A tryptophan is the standout feature of this site. It sits on a strand of the target, the Bacteriophage T5 Orf172 DNA-binding domain-containing protein from Marseillevirus, and it gives a binder a broad aromatic surface to cover. The binder here was an antibody Fv. All structures and binding effects below were computed by a model, and nothing was measured.

Target sequence: MGHVYLVSKPCFAENVVKVGKTESLVCRMRSYGKGATWYRICFTKDCHAKEKEIIKAFSKNFSLVEGNEYFSVSSVEEAIRIFDSTVTCTFTQEEDAPLF

Starting Fv, heavy then light chain: VH: DVKLQESGGGLVQPGGSLKLSCAASGFTFSSYSMSWVRQTPEKRLEWVAYISSGGSSTYYPDTVKGRFTISRDNAKNTLYLQMNSLKEDTAMYYCARFKRLPTGDTAMDVWGAGTTVTVSS VL: DIQMTQSPSSLSASLGGKVTITCKASQDIEYFLAWYQHKPGKGPRLLIHYALFLQPGIPSRFSGSGSGRDYSFSISNLEPEDIATYYCLQTFSLPTFGGGTKLEIK

Computed backbone of the complex, before any changes:
């Protein structure tokens, strides 16, 4: 159980985005700081496997800049489109945790 | 397509009772938790009741707890609000559907147009 | 209960301009904040969820930001259809709304 995400920071070069995963979303968002731009955050049952799928799709479409998670993208809009086509958030409305 | 329609509002005396209905269509009603929200004459929005998709869990703020009862009939795709011991409860009453969103948060994504309740002597 | 302090209570702005509305929570709500638009005769319309994310079909001139206790909502390139009252809602605990902001276009 966890989240996959698409993010940038001011210190990234123009049109560089990061694909990531976390099992502790709020802590992860705090670690990026107030300057981060969160393009997508999606809940998933297996964030490790889902991140690998996204990285594979990004590698087919974009250039790696650093490590295995940073990509120089043609546009953020295209990166979002590929992220969305790869990620299917699957909730049943009843099986989700109660609001309160 | 997705639609909520409230009914049952009207004029009622202090201490009186009224039951509101909300008809749902265009979605699988039994899969969604639901709420009632009211807008006061001062234009403040106030959440007043919540019910889980199966009806097993209900929640209320202290302002209405013990006086209001939310219920649902999933076979009829209908949400209800029984309001008793009415007092400072004049408002436009909306029903709303909760939806679980991709980030895992929940929001009231569909609302009805509301029904007016006036408590006056 | 979590109190939401929304500012300003009303504002007037020119077509094509930008406005910003703020909500401050009485405690950390961890991004569990939504923004709603409300026009007379209709039910509220969900614009933004989880503080940051637009609902499908909502124009990109609407935006949300913030963290912790402090959240902001902005409308750029104001259009006549943006005349409405705007509310924040926290869902970290029992839902509570901000007091609302009535937007007028002069």
């Amino acid at each position: 159980m966890g989240h996959v995400y698409l993010v940038s920071k001011p210190c990234f070069a123009e049109n560089v985005v990061k694909v990531g995963k976390t099992e502790s979303l709020v802590c992860r968002m705090r670690s990026y700081g107030k300057g981060a731009t969160w393009y997508r955050i999606c809940f998933t049952k297996d964030c490790h496997a889902k991140e690998k799928e996204i990285i594979k799709a990004f590698s087919k479409n974009f250039s790696l800049v650093e490590g295995n998670e940073y990509f120089s993208v043609s546009s953020v809009e295209e990166a979002i489109r590929i992220f969305d086509s790869t990620v299917t958030c699957t909730f049943t409305q009843e099986e989700d945790a109660p609001l309160f | 397509d997705v639609k909520l329609q409230e009914s049952g509002g009207g004029l009622v005396q202090p201490g009186g009772s009224l039951k509101l209905s909300c008809a749902a269509s265009g979605f699988t009603f039994s899969s969604y938790s639901m709420s009632w929200v009211r807008q006061t004459p001062e234009k403040r929005l106030e959440w007043v009741a919540y019910i889980s998709s199966g009806g097993s869990s209900t929640y209320y703020p202290d302002t209405v707890k013990g006086r209001f009862t939310i219920s649902r009939d999933n076979a009829k795709n209908t949400l209800y609000l029984q309001m008793n011991s009415l007092k400072e409860d004049t408002a436009m009453y909306y029903c709303a559907r909760f939806k679980r969103l991709p980030t895992g948060d929940t929001a009231m994504d569909v609302w009805g147009a509301g029904t007016t309740v006036t408590v006056s002597s | 209960d979590i109190q939401m302090t929304q500012s300003p209570s009303s504002l007037s702005a020119s077509l094509g301009g930008k406005v910003t509305i703020t909500c401050k929570a009485s405690q950390d709500i961890e991004y569990f904040l939504a923004w709603y638009q409300h026009k007379p005769g209709k039910g509220p319309r969900l614009l933004i969820h989880y503080a940051l994310f637009l609902q499908p079909g909502i124009p990109s001139r609407f935006s949300g930001s913030g963290s912790g206790r402090d959240y902001s909502f902005s409308i750029s390139n104001l259009e006549p259809e943006d005349i409405a009252t705007y509310y924040c809602l926290q869902t970290f605990s029992l839902p509570t709304f901000g007091g609302g902001t009535k937007l007028e276009i002069k």

H: and L: mark the binder's heavy and light chains, numbered sequentially along each chain; residues without a prefix belong to the target. In the starting model, the light chain covered Trp38, Arg40 and Ile41 with L:Phe53, and Leu25 and Met29 with L:Tyr50. L:Asp28 formed a salt bridge with Arg30. The third heavy-chain loop lay along His3, Ile41, Phe43, Cys89 and Phe91, while residues from both chains surrounded Phe100 near the C-terminal end.

The first variant was H:S33R + H:S52K + L:Y31F + L:F53L. Neither serine had a steady target contact. L:Tyr31 sat against Met29, and L:Phe53 covered Trp38, Arg40 and Ile41. Together, the mutations were predicted to boost affinity for the target, and this became the current lead. H:Arg33 now lay against Asp96, with H:Lys52 close by. L:Phe31 reached Val26, Met29 and Arg30, and L:Leu53 kept Trp38 and Ile41. Placing positive charge near Asp96 probably helped, but the four changes can't be separated.

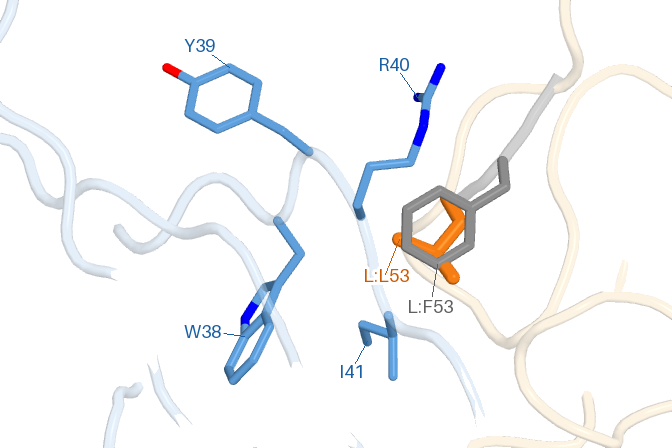
L:F53L in close-up, with the old side chain gray, the new one orange, and target residues Trp38, Tyr39, Arg40 and Ile41 blue. Here and below, any dashes link polar atoms that lie close in one sampled model; the discussion ignores those that don't recur across predictions.

Next came H:K52S + H:T106S + L:E30R + L:F31Y. H:Lys52 had only a light contact with Asp96, and H:Thr106 had none. L:Glu30 rested on Val26, and L:Phe31 on Val26, Met29 and Arg30. Upon these mutations, the complex was predicted to form far less readily, so the current lead stayed. The model gave no reliable placement for the new side chains. One plausible problem was L:Arg30, which brought a positive charge into a neighborhood that already held the target's Arg30.

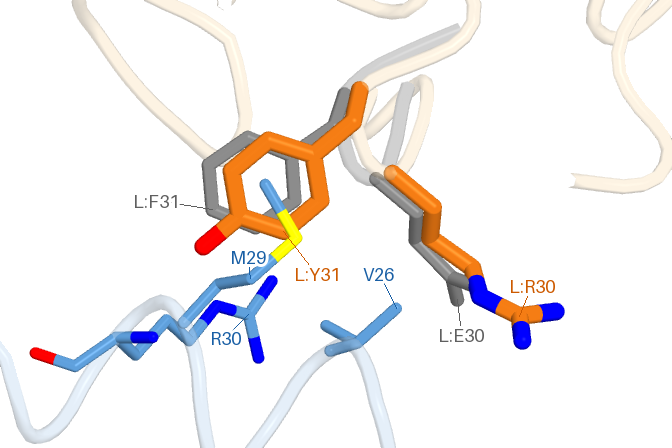
L:F31Y and L:E30R laid onto the earlier design's pose, with Val26, Met29 and Arg30 of the target.

H:Y50W + H:G104N altered the second and third heavy-chain loops. H:Tyr50 sat against Phe100, while H:Gly104 just grazed Phe91. The predicted binding change was a large decrease, and the lead was kept. Again there was no dependable pose from which to read new contacts. Both replacements are larger than the originals, so crowding is a reasonable guess, though the pair doesn't show which one mattered.

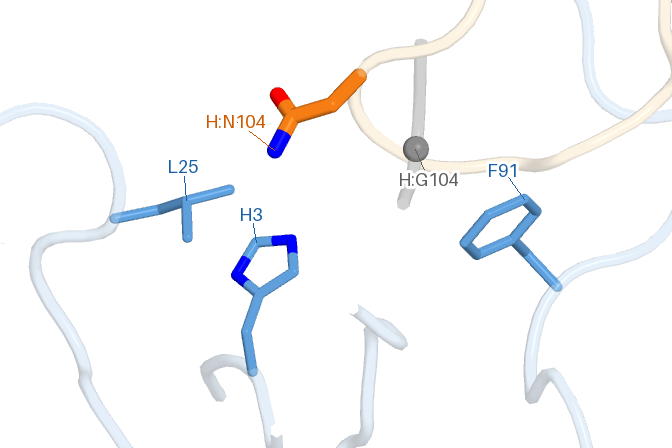
H:G104N laid onto the earlier design's pose, with His3, Leu25 and Phe91 of the target.

H:S31F + L:L94I followed. The backbone of H:Ser31 was hydrogen-bonded to the backbone of Glu94, and L:Leu94 sat against Phe100. This variant showed strongly reduced predicted binding to the target, leaving the lead unchanged. The new side chains weren't placed with confidence. Phenylalanine is much bulkier than serine, whereas leucine and isoleucine are similar in size, so H:S31F may be the likelier culprit, but nothing here isolates it.

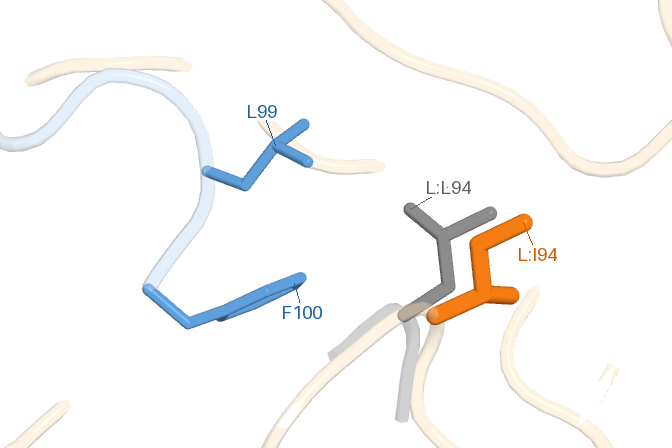
L:L94I laid onto the earlier design's pose, with Leu99 and Phe100 of the target.

H:Y32N + H:S53N + H:L101Y + H:T106I changed all three heavy-chain loops. H:Tyr32 lay against Gln93, H:Ser53 lightly met Glu94, H:Leu101 lightly met Phe91, and H:Thr106 had no steady contact. The predicted outcome for engagement of the target was a large loss, so the lead stood. No firm new contacts could be read. Losing the broad ring of H:Tyr32 may have cost contact with Gln93, but three other changes came with it.

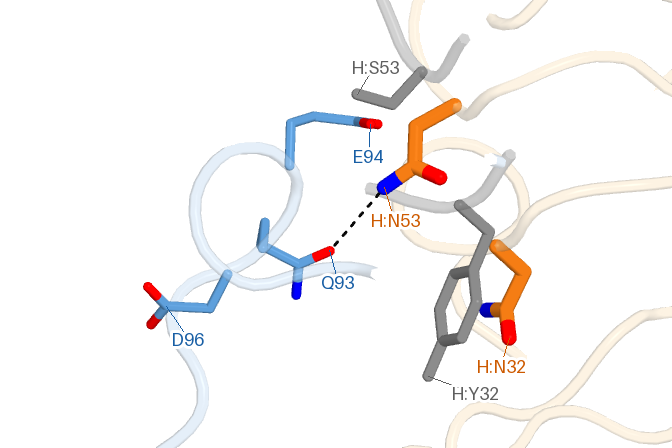
H:S53N and H:Y32N in close-up, with Gln93, Glu94 and Asp96 of the target.

L:F32K + L:L94K put two lysines in the light chain. L:Phe32 had no steady target contact, and L:Leu94 sat against Phe100. The pair was predicted to boost affinity, and it became the current lead. L:Lys32 still made no steady contact, and L:Lys94 met Phe100 only lightly. Elsewhere, the H:Arg33 side chain gained a hydrogen bond to the backbone of Pro98 and H:Tyr50 gained Leu99, while the H:Thr103 side chain lost its bond to the backbone of Ile41. The lysines' own contacts don't explain the gain.

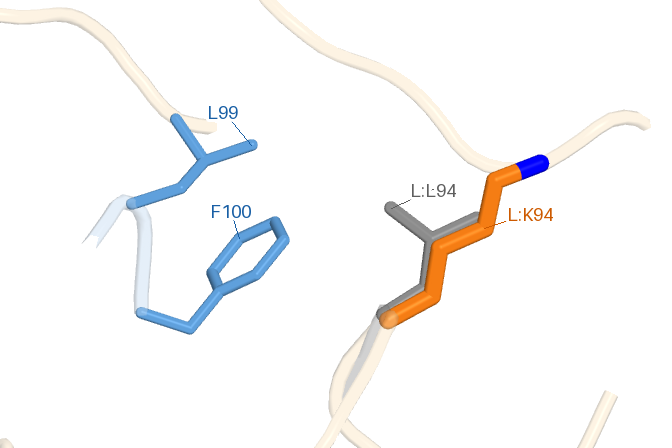
L:L94K in close-up, with Leu99 and Phe100 of the target.

L:L52V was a single mutation in the second light-chain loop, where L:Leu52 touched Met29 and Trp38. Upon L:L52V, the complex was predicted to form more readily, and the variant became the current lead. L:Val52 kept both contacts, and L:Lys94 now settled more fully against Phe100. The smaller valine perhaps fitted this spot better, since it gave up neither partner.

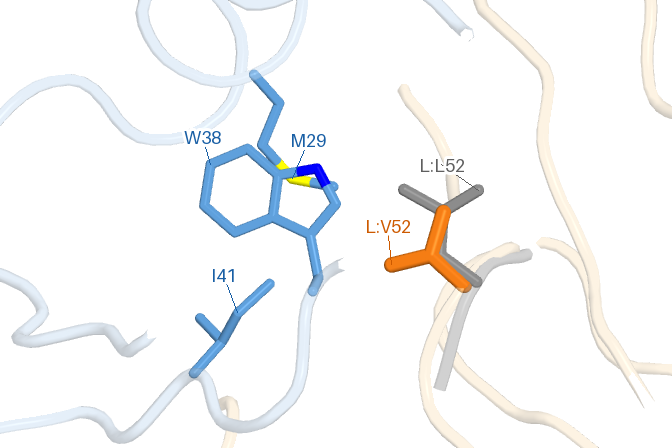
L:L52V in close-up, with Met29, Trp38 and Ile41 of the target.

H:F98Y + H:P102I + L:F31T + L:L53I touched both chains. H:Phe98 sat against Leu99. H:Pro102 lay on Cys42 and Cys89 and shared a backbone-to-backbone hydrogen bond with Phe43. L:Phe31 covered Val26, Met29 and Arg30, and L:Leu53 covered Trp38, Arg40 and Ile41. The predicted binding change was a large decrease, so the lead remained. The model offered no trustworthy new pose. L:F31T swapped an aromatic ring for a small polar group beside Val26 and Met29, which may have contributed.

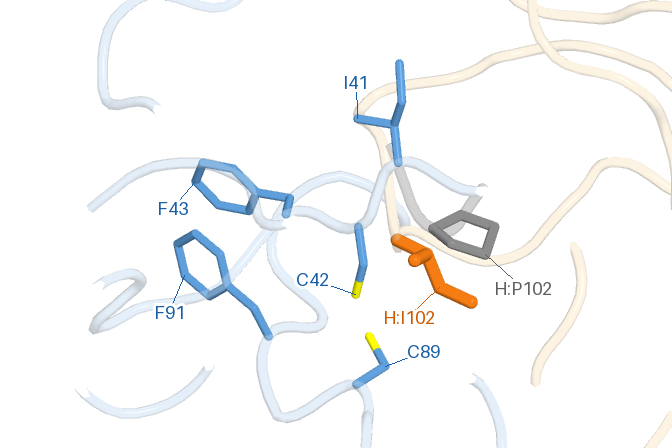
H:P102I in close-up, with Ile41, Cys42, Phe43, Cys89 and Phe91 of the target.

H:S31A + H:T103K + H:T106R + L:L53W came next. H:Ser31 brushed Gln93 and Glu94, and H:Thr106 brushed Leu99. H:Thr103 made a hydrogen bond to His3 through its own backbone and lay against Ile41, and L:Leu53 covered Trp38, Arg40 and Ile41. The variant showed strongly reduced predicted binding, and the lead was retained. Its new contacts were unresolved. H:T103K would bring a charge towards greasy Ile41, a possible penalty among several.

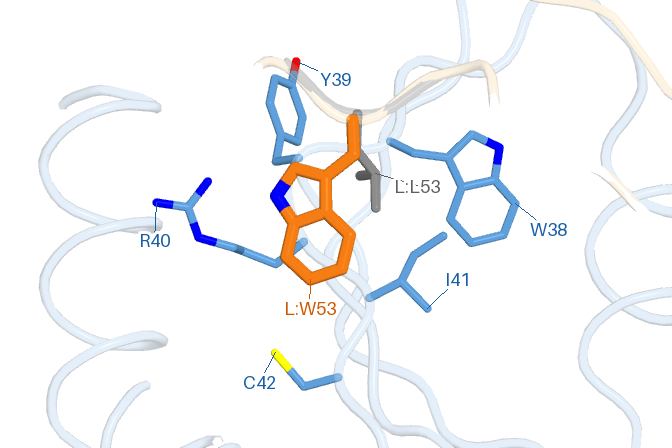
L:L53W laid onto the earlier design's pose, with Trp38, Tyr39, Arg40, Ile41 and Cys42 of the target.

H:R33V tested one position alone. The H:Arg33 side chain was hydrogen-bonded to the backbone of Ala97. The predicted outcome for engagement of the target was essentially no change, and the lead kept its arginine. H:Val33 made no steady contact, which suggests that the arginine's hydrogen bond added little overall.

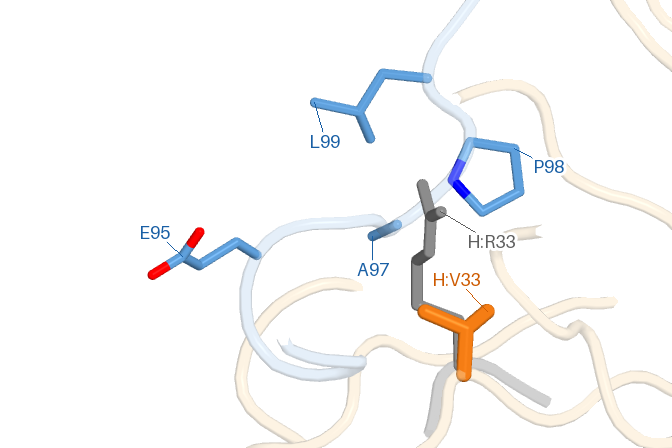
H:R33V in close-up, with Glu95, Ala97, Pro98 and Leu99 of the target.

H:S53G + H:L101K + H:T103S + H:T106S again spanned several positions. H:Ser53 lightly met Glu94 and Glu95, H:Leu101 met Phe91, and H:Thr106 met Leu99. H:Thr103 held His3 through its backbone and lay on Ile41. Together, the mutations were predicted to compromise affinity severely, so the lead stayed. H:Ser103 had only loose contacts with His3, Leu25, Ile41 and Phe43, and H:Lys101 only light ones with Phe91 and Glu95. H:Gly53 and H:Ser106 had none. L:Tyr50 gained Ile41, but H:Tyr32 and the backbone of H:Arg100 both lost Gln93, and L:Val52 lost Met29. Serine lacks threonine's methyl group, which may have weakened the hold on Ile41.

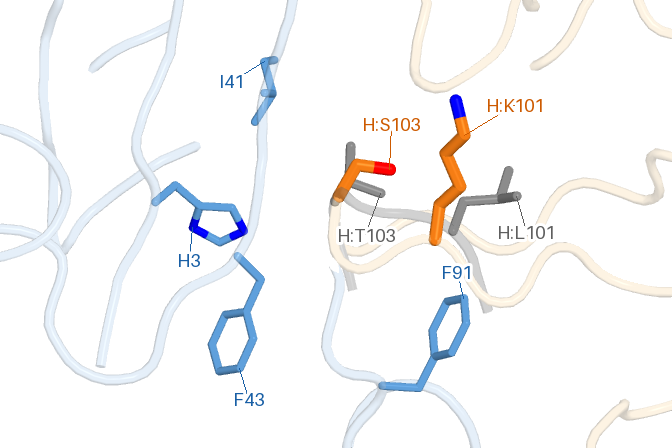
H:T103S and H:L101K in close-up, with His3, Ile41, Phe43 and Phe91 of the target.

H:K52G + L:V52L paired the two chains' second loops. H:Lys52 had no steady contact in the lead, while L:Val52 touched Met29 and Trp38. Upon these mutations, the complex was predicted to form less readily, a plain rather than large setback, and the lead was kept. H:Gly52 made no contact, and L:Leu52 held the same two partners as valine. The H:Ser53 side chain gained a hydrogen bond to the backbone of Glu95, but L:Lys94 lost its close contact with Phe100. Leucine's extra bulk may again have suited the spot less well, though H:K52G clouds the reading.

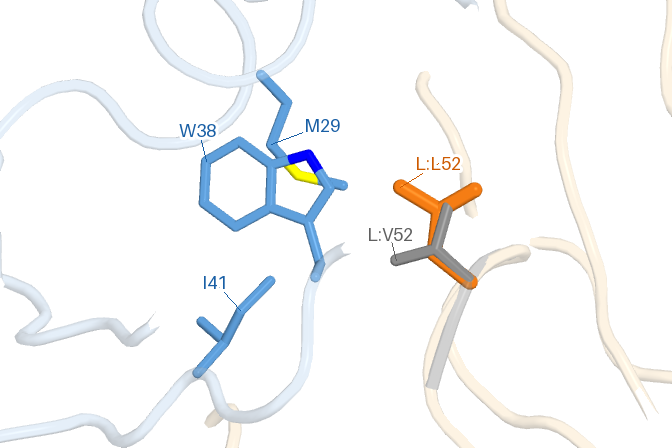
L:V52L in close-up, with Met29, Trp38 and Ile41 of the target.

L:F31D changed only the residue lying across Val26, Met29 and Arg30. The predicted binding change was a large decrease, and the lead stood. L:Asp31 kept only Val26. The salt bridge from L:Asp28 to Arg30 disappeared, L:Glu30 lost Val26, and L:Tyr50 exchanged Met29 for His3 and Val26. L:Val52 also gained Val26. A small charged group probably made a poor substitute for an aromatic ring on this greasy patch.

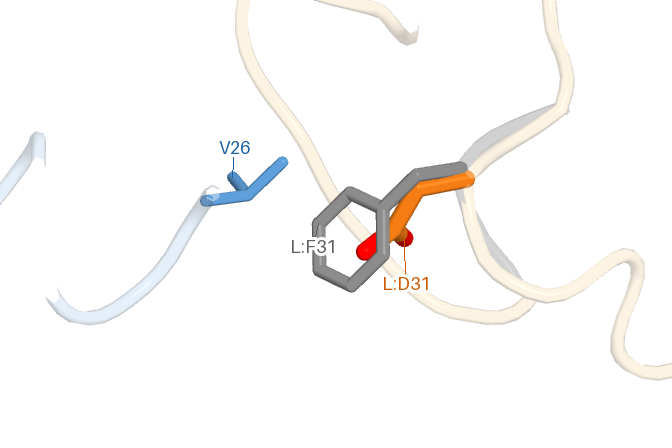
L:F31D, with the old binder laid onto the new pose and Val26 of the target.

H:Y59E + H:P102L followed. H:Tyr59 lightly met Phe100, and H:Pro102 lay on Cys42 and Cys89 while pairing backbone to backbone with Phe43. The variant showed strongly reduced predicted binding, so the lead was unchanged. H:Glu59 still met Phe100 lightly. H:Leu102 moved onto Phe43 and Thr92 without the backbone pairing, H:Tyr32 and H:Arg100 lost Gln93, and H:Thr103 lost His3. Leucine's different bulk may have disturbed the loop, but H:Y59E can't be excluded.

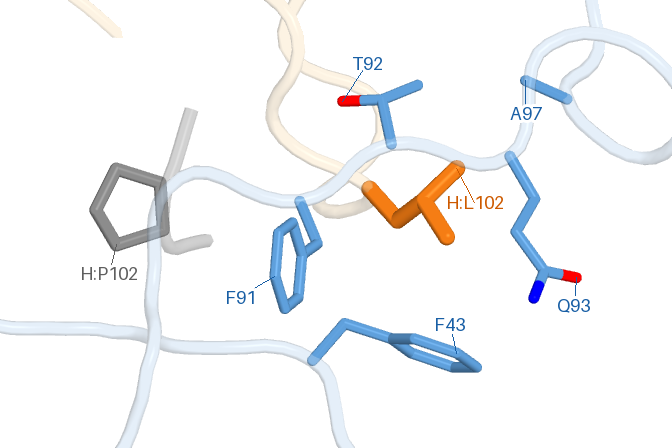
H:P102L, with the old binder laid onto the new pose and Phe43, Phe91, Thr92, Gln93 and Ala97 of the target.

H:P102T changed that proline alone, starting from the same contacts with Cys42, Cys89 and Phe43. The predicted outcome for engagement of the target was a large loss, and the lead was retained. H:Thr102 kept the backbone pairing with Phe43 but lost both cysteines. H:Tyr32 and H:Arg100 again lost Gln93, and L:Val52 lost Met29. Threonine's more polar side chain was probably less at home beside the cysteines.

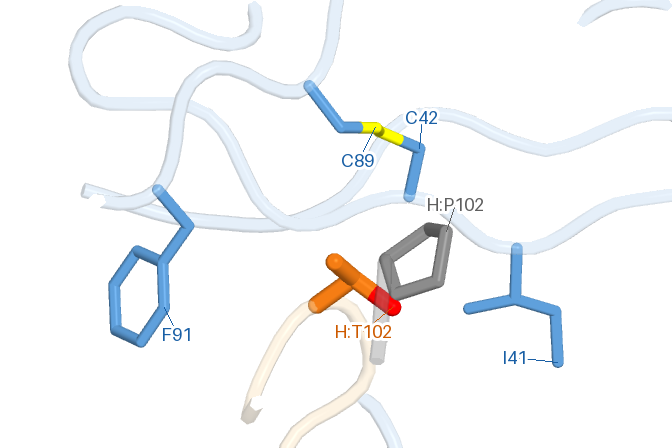
H:P102T in close-up, with Ile41, Cys42, Cys89 and Phe91 of the target.

The overall best was therefore the lead set by L:L52V, predicted to bind far better than the start. It carried H:S33R, H:S52K, L:Y31F, L:F32K, L:L52V, L:F53L and L:L94K.

Best design, heavy then light chain: VH: DVKLQESGGGLVQPGGSLKLSCAASGFTFSSYRMSWVRQTPEKRLEWVAYIKSGGSSTYYPDTVKGRFTISRDNAKNTLYLQMNSLKEDTAMYYCARFKRLPTGDTAMDVWGAGTTVTVSS VL: DIQMTQSPSSLSASLGGKVTITCKASQDIEFKLAWYQHKPGKGPRLLIHYAVLLQPGIPSRFSGSGSGRDYSFSISNLEPEDIATYYCLQTFSKPTFGGGTKLEIK

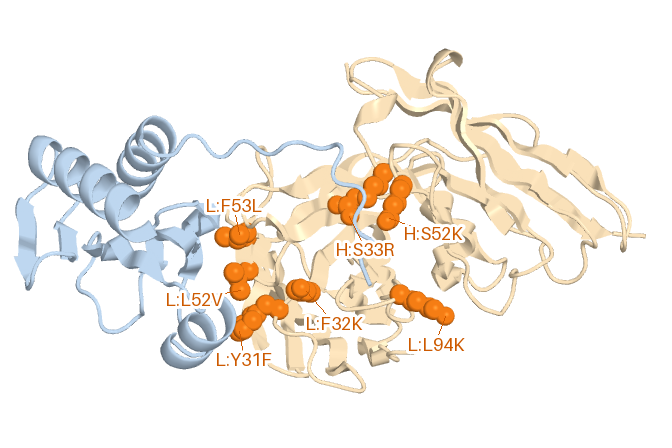
The whole final complex, with the target pale blue, the binder pale orange, and side chains that differ from the start as orange spheres.

For this target, the predictions favored an aromatic residue at L:31 to cover Val26 and Met29; aspartate there was costly on its own. They favored compact, greasy side chains at L:52 and L:53 against Met29, Trp38 and Ile41, with valine ahead of leucine at L:52. The case for leucine at L:53 is softer, because every change there came in a group. Proline at H:102 looked important: threonine alone failed badly, and isoleucine and leucine failed in company. H:Tyr32, H:Tyr50 and H:Thr103 are also best left alone, though their changes were never isolated. Lysine was tolerated at L:94 beside Phe100, while H:33 seemed flexible, with arginine and valine nearly equal. The things to avoid were charge or small polar groups on the Val26 and Met29 patch, and wholesale changes to the third heavy-chain loop.